Target, an O-glycosyl hydrolase from Paenibacillus (possibly a single domain of it): MAAGGTTYEADKDTTLVNSVVQSTYLDNNPIQYVDFTAMSDASIQWNSIFCALAGTKNVKFKYALERGTRSLDVYVNGTKVTSDAAFNATGSWGIWGEKTIQIPMSNGINTLKLVTTGTEGPNLKSIHVSAQ

Starting binder, a 118-residue nanobody, numbered sequentially rather than by an antibody scheme: QVQLVESGGGLVQAGGSLRLSCAASRSIDNVRFIGWYRQAPGKQRELVADIRSYGETKYADSVKGRFTIARDNAKNTAYLQMNSLKPEDTAVYYCNALYPDSKFENLWGQGTQVTVSS

Modelled complex:
């Protein structure tokens, strides 16, 4: 893990199921994000999250959600580590907020997968993984 | 191969309205979404609006309150009602859809030009 953590973009080195990359502008800059397109069994997986040491990491999600609360299950290396992680509204699809959860990860390369559990989830721009 | 055909574009004065149609050659009953992107010269395509199989709609902030997306499944058609048009809405508007069996590839129409004069 680099000092200060590492950002992994949702549209780079990820595997998508029932989810698509979409594009928009934020403060006149083009950005990409992932939109879950099914209320169940839609997912994004980052395939190559590197951790120099095993342990609990801070994983900060950059996301947008217009209203309500949507949840995602979190898997690390194929094992569910969090059920129904809640993403509260940011107020608009054009307002990008952050949510951090603590996620145990292994030494070396990890996968991290988010799966919809009854809602379509938030729009996801990136995750930032740092030492706890 | 599913075809998406846009119509309803044209030239309109600022403050005016247009209604775009996207006719699909296949039933839209089970699409993951159907909707609209737009692209102005020199800019990236951006999402304008889409509507999901269960009725949820999404709008770009720049069009919210002015544009309304709807679908008529009996006609395999999505509609974009564009009100209070601004010169900044000038672009080619592309219909975009995703079917569950399309291996997660978006389908795109050929586009229809919307030009809003000041």
């Amino acid at each position: 893990m680099a000092a200060g953590g590492t950002t992994y973009e949702a549209d780079k080195d990820t595997t998508l199921v029932n989810s698509v990359v979409q594009s928009t502008y934020l403060d006149n800059n083009p950005i990409q994000y992932v939109d879950f397109t099914a209320m169940s069994d839609a997912s994004i997986q980052w395939n190559s999250i590197f951790c120099a040491l095993a342990g609990t990491k801070n994983v900060k999600f950059k996301y947008a959600l217009e209203r309500g609360t949507r949840s995602l299950d979190v898997y690390v290396n194929g094992t569910k580590v969090t059920s129904d992680a809640a993403f509260n509204a940011t107020g608009s699809w054009g307002i990008w907020g952050e949510k951090t959860i603590q996620i145990p990860m292994s030494n070396g390369i990890n996968t991290l997968k988010l799966v919809t559990t009854g809602t379509e989830g938030p729009n996801l721009k990136s995750i930032h993984v740092s030492a706890q | 191969q599913v075809q998406l055909v846009e119509s309803g574009g044209g030239l309109v004065q600022a403050g005016g309205s247009l209604r775009l149609s996207c006719a699909a050659s296949r039933s839209i009953d089970n699409v993951r979404f159907i909707g609209w992107y737009r692209q102005a010269p020199g800019k990236q395509r951006e999402l304008v609006a889409d509507i999901r199989s269960y009725g949820e709609t999404k709008y770009a902030d720049s069009v919210k309150g002015r544009f309304t997306i709807a679908r008529d499944n009996a006609k395999n058609t999505a509609y974009l009602q564009m009100n209070s048009l601004k010169p900044e809405d000038t672009a080619v508007y592309y219909c975009n859809a995703l079917y569950p069996d399309s291996k997660f590839e978006n389908l795109w129409g050929q586009g229809t030009q919307v030009t809003v004069s000041s």

The site lay mainly on the target's strands, including Val20 to Tyr25 and Pro30 to Phe36, along with loop residues such as Thr37, Trp93 and Glu120. The nanobody's framework lay against the target's Ser23 and Tyr25, its CDR2 faced the charged Asp35, Arg70 and Glu120, and its CDR1 and CDR3 met at Thr37. All structures and binding outcomes here were predicted by computer, not measured. Each mutant was compared with the parent, meaning the best design up to that point.

The mutant carrying R52K and Y54F, both in CDR2, was a poorer predicted binder. In the parent, Arg52 formed salt bridges with the target's Asp35 and Glu120, while Tyr54 packed against Glu120 and hydrogen-bonded to it. Lysine offers fewer hydrogen-bond donors and phenylalanine lacks the hydroxyl, so either edit may have loosened this polar cluster. The mutant could not be placed reliably on the target.

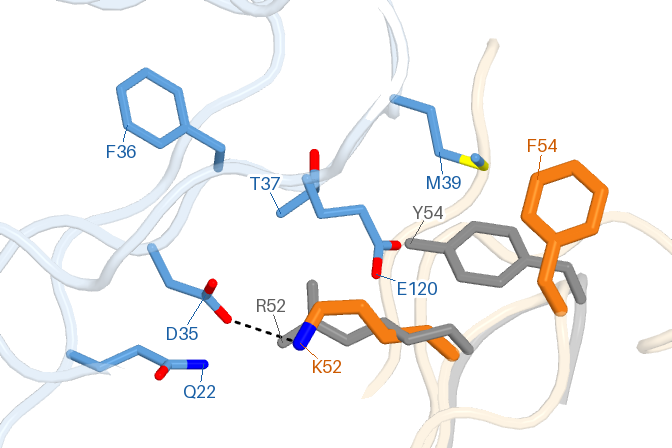
R52K and Y54F near the target's Asp35 and Glu120, with old side chains in gray, new ones in orange and target residues in blue. These views use one predicted model apiece and draw its polar contacts as dashes; the description keeps to bonds found in a majority of the models.

Pairing R32Y in CDR1 with L98I in CDR3 was also expected to give a weaker binder. Both original residues rested on the target's Thr37, and Arg32 also hydrogen-bonded to Asn18. A rigid ring or a β-branched side chain might have fitted poorly there, but no dependable pose emerged to show which.

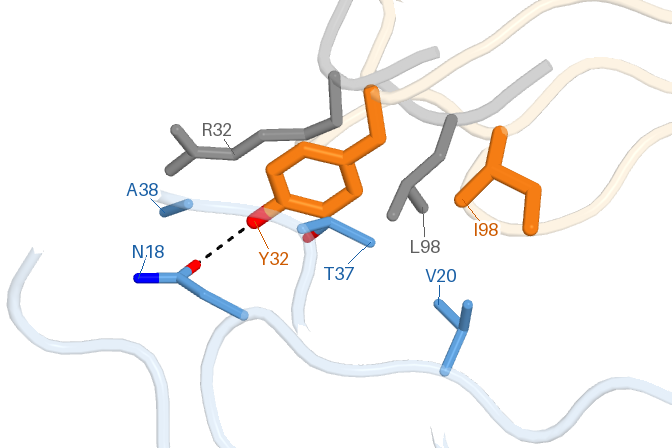
R32Y and L98I with the target's Asn18, Val20 and Thr37.

R32H with Y54N made a much poorer predicted binder. Both edits shortened side chains that had hydrogen-bonded to the target, at Asn18 and Glu120 respectively. Lost reach was a possible cause, although the binding mode was uncertain and the two effects could not be separated.

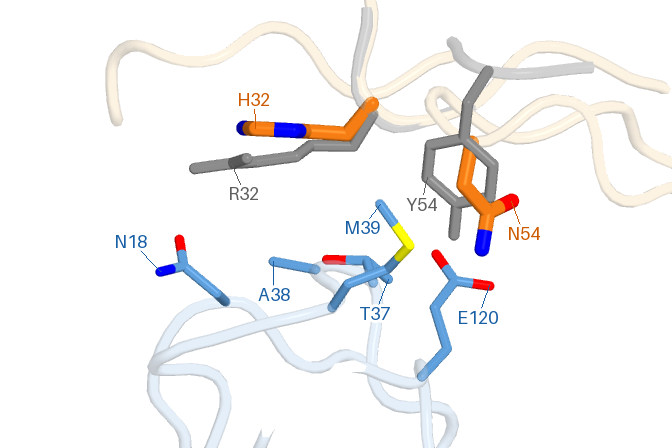
R32H and Y54N laid onto the parent's pose, near the target's Asn18, Thr37 and Glu120.

R52W alone was expected to be a far weaker binder. A bulky, neutral indole could not reproduce arginine's salt bridges to the target's Asp35 and Glu120, and may have crowded the site. No clear pose was found.

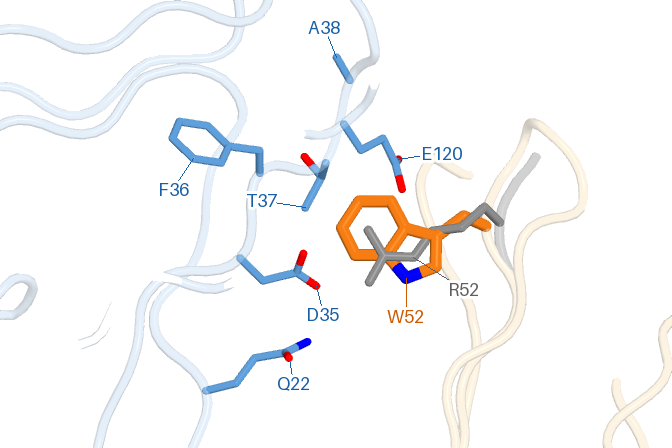
R52W laid onto the parent's pose, beside the target's Asp35 and Glu120.

The mutant with R32M and the CDR3 edit F104L was a much poorer predicted binder, with no settled position on the target. Methionine kept a long, flexible chain but lacked the group that had hydrogen-bonded to the target's Asn18. Phe104 had made no stable contact, which cast suspicion on R32M without isolating it.

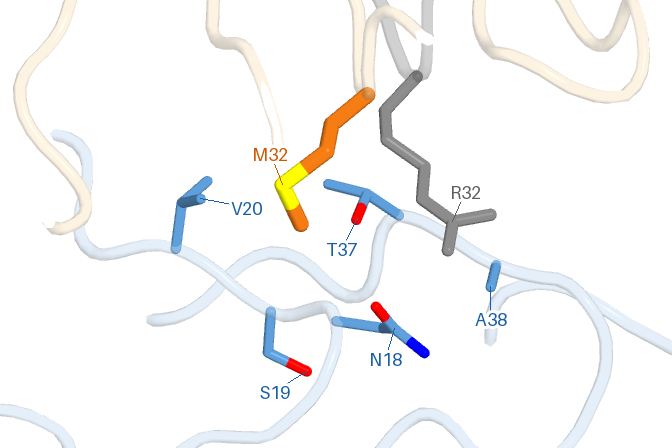
R32M with the target's Asn18, Thr37 and Ala38.

R32L by itself was likewise expected to be a far weaker binder, and its placement was unresolved. This single edit showed that the binder's position 32 was sensitive. A short hydrocarbon apparently could not stand in for a long, charged side chain beside the target's Asn18 and Thr37.

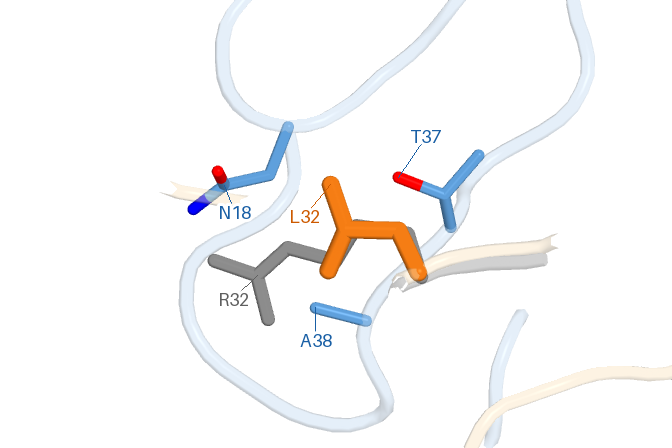
R32L laid onto the parent's pose, near the target's Asn18 and Thr37.

F104R left predicted binding about the same. Neither phenylalanine nor arginine engaged the target consistently, which probably explained why so large a chemical change mattered so little.

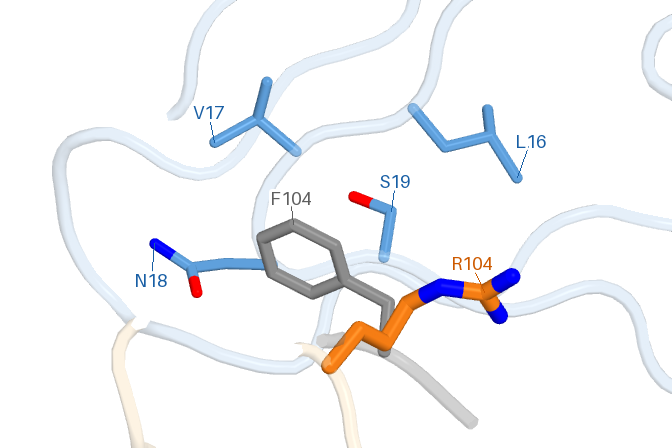
F104R beside the target's Leu16 to Ser19.

The charge reversal R52E gave a comparable predicted binder. The salt bridges to the target's Asp35 and Glu120 disappeared, and Glu52 found no lasting partner. However, the nanobody adopted a different pose, so the result did not show that the original acidic patch would accept a glutamate.

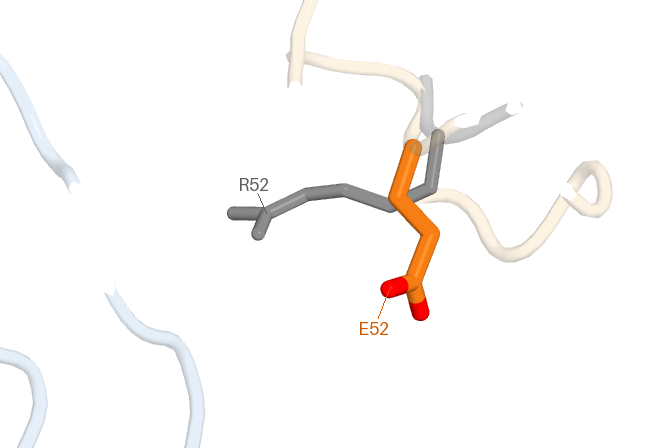
R52E with the parent laid onto the new pose, where no target residue is close enough to be drawn.

With F33D in CDR1, expected binding was again little changed. Phe33 had packed against the target's Val20 and Thr37, whereas Asp33 formed a salt bridge with Lys80 and a hydrogen bond with Ser83, elsewhere on the target. This too was a different pose, and the starting design remained the parent.

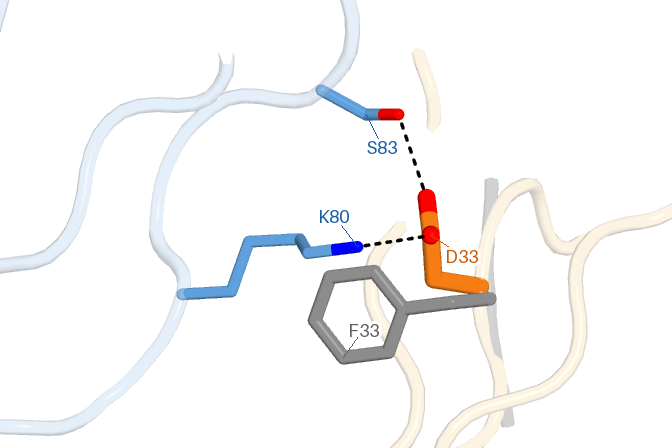
F33D with the parent laid onto the new pose, near the target's Lys80 and Ser83.

The mutant combining K58R in CDR2 with N106Q in CDR3 was a much better predicted binder and became the parent. Arg58 kept lysine's salt bridge to the target's Asp35, its hydrogen bond to Asn123 and its packing on Trp93, and added a hydrogen bond to Gln22. Asn106 had only grazed the target's Val20, but the longer Gln106 packed against it and hydrogen-bonded to the backbone of Val21. Each edit preserved the original chemistry while extending its reach, and either or both could have produced the gain.

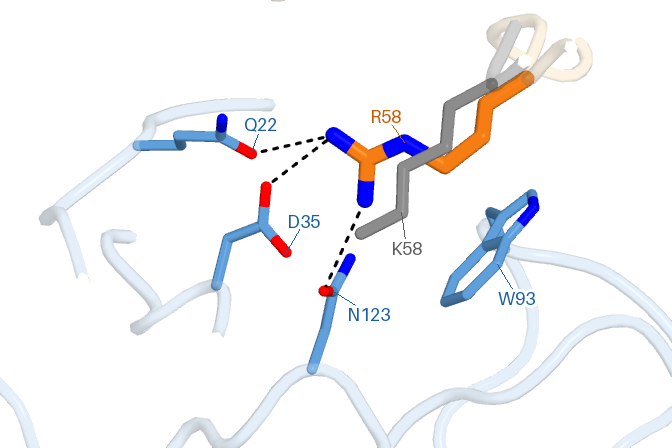
K58R with the target's Gln22, Asp35, Trp93 and Asn123.

On this new parent, R32L with F33I was expected to be a far weaker binder. Arg32 had rested on the target's Thr37, and Phe33 on both Val20 and Thr37. The smaller aliphatic residues may have covered that surface poorly, though no trustworthy pose was obtained. R32L had been damaging alone, so the effect of F33I remained unknown.

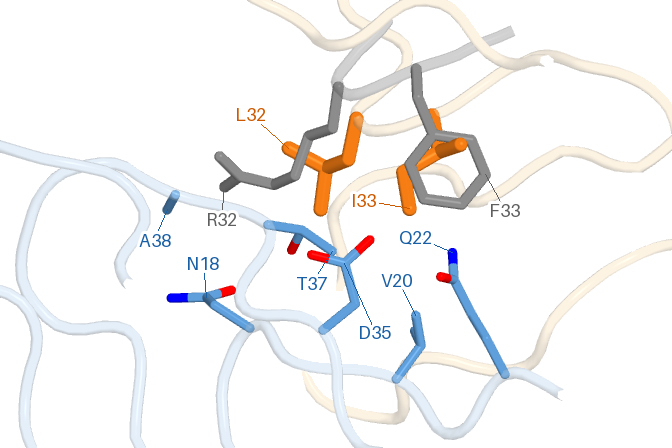
R32L and F33I near the target's Asn18, Val20 and Thr37.

K103Q in CDR3 made no appreciable difference to predicted binding and was not kept. Neither side chain held a contact with the target, suggesting that this charge contributed little.

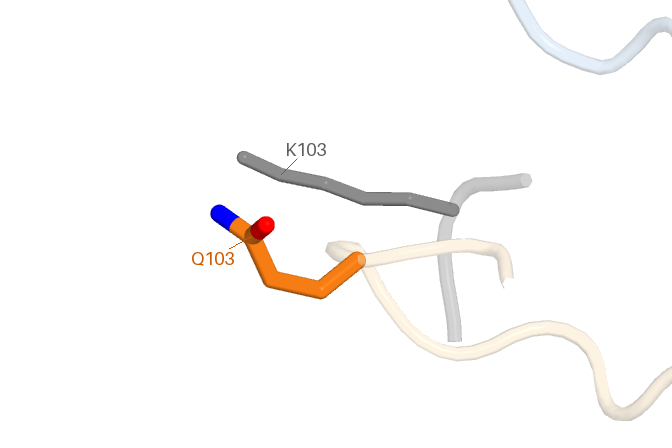
K103Q, with no target residue close enough to be drawn.

R32H, now tried alone, was a much poorer predicted binder. His32 still packed on the target's Thr37 and even gained a hydrogen bond to its backbone, while the binder's Arg52 lost one to the backbone of the target's Phe36. The edit may have disturbed the neighboring CDR2, but this exchange did not readily explain so large a decline.

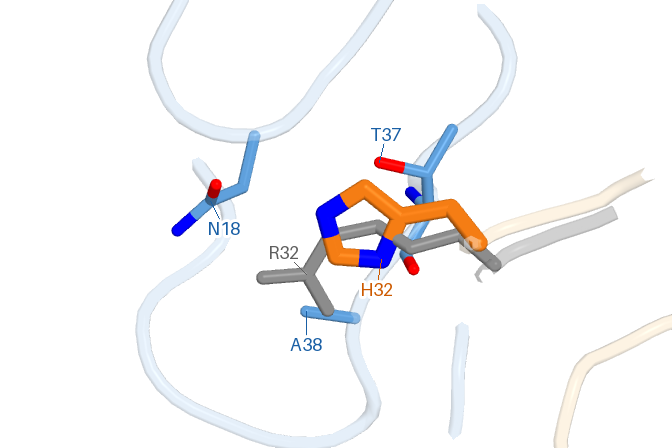
R32H with the target's Asn18, Thr37 and Ala38.

F33Y was expected to be a weaker binder. Tyr33 stayed against the target's Thr37 but lost phenylalanine's contact with Val20. The added hydroxyl may have shifted the ring away from that nonpolar side chain.

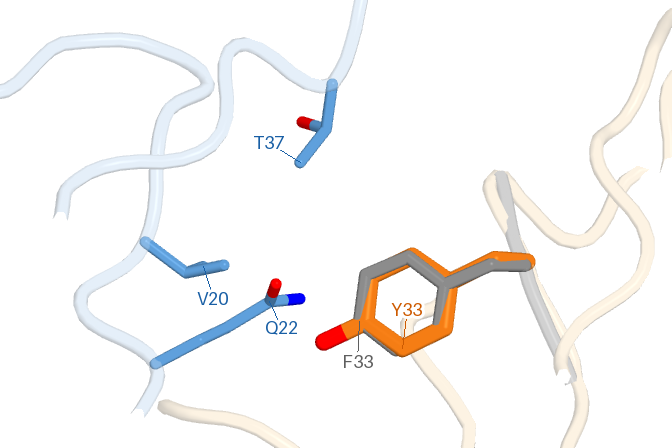
F33Y beside the target's Val20, Gln22 and Thr37.

F104T gave a better predicted binder and was carried forward. Phe104, though unengaged in the starting design, lay against the target's Val17 and Asn18 in this parent, and Thr104 packed on Leu16 instead. A compact side chain may have settled more easily at this edge of the site, although the contacts alone did not establish why.

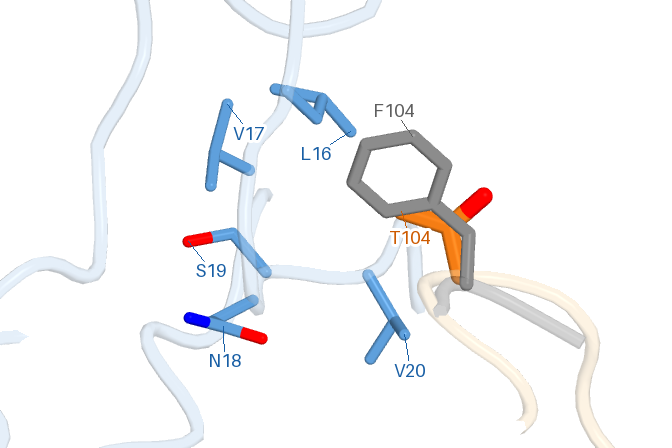
F104T beside the target's Leu16 to Val20.

The best design carried K58R, N106Q and F104T, had a confidently modelled interface, and was expected to be a far stronger binder than the starting nanobody: QVQLVESGGGLVQAGGSLRLSCAASRSIDNVRFIGWYRQAPGKQRELVADIRSYGETRYADSVKGRFTIARDNAKNTAYLQMNSLKPEDTAVYYCNALYPDSKTEQLWGQGTQVTVSS

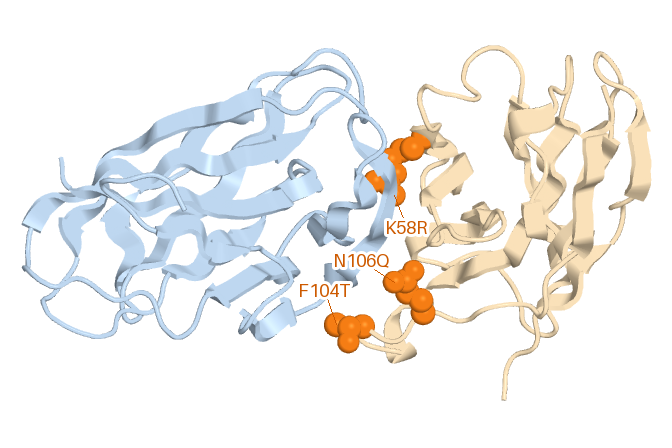
The final complex, with the target in pale blue, the binder in pale orange and the side chains that differ from the start as orange spheres.

Overall, the predictions favored a binder that met the target's acidic patch with long, basic side chains: Arg52 bridging Asp35 and Glu120, and Arg58 reaching Asp35, Gln22, Asn123 and Trp93. Over the target's Val20 and Thr37, they favored a nonpolar ring at binder position 33, with Arg32 and Leu98 alongside. In CDR3, they favored a small threonine at 104 against the target's Leu16 and a glutamine at 106 long enough to reach the backbone of Val21, although Gln106 and Arg58 were only tested together. The binder's Lys43 to Leu47 held the target strand around Ser23 and Tyr25, partly through backbone hydrogen bonds, but were never varied.

The predictions argued most firmly against replacing the binder's Arg32, since every mutant lacking it fared worse. They also disfavored tryptophan at 52, tyrosine at 33, and the paired edits that removed Tyr54. Acidic residues at 33 or 52 changed the pose without a predicted gain, and glutamine at 103 offered no advantage.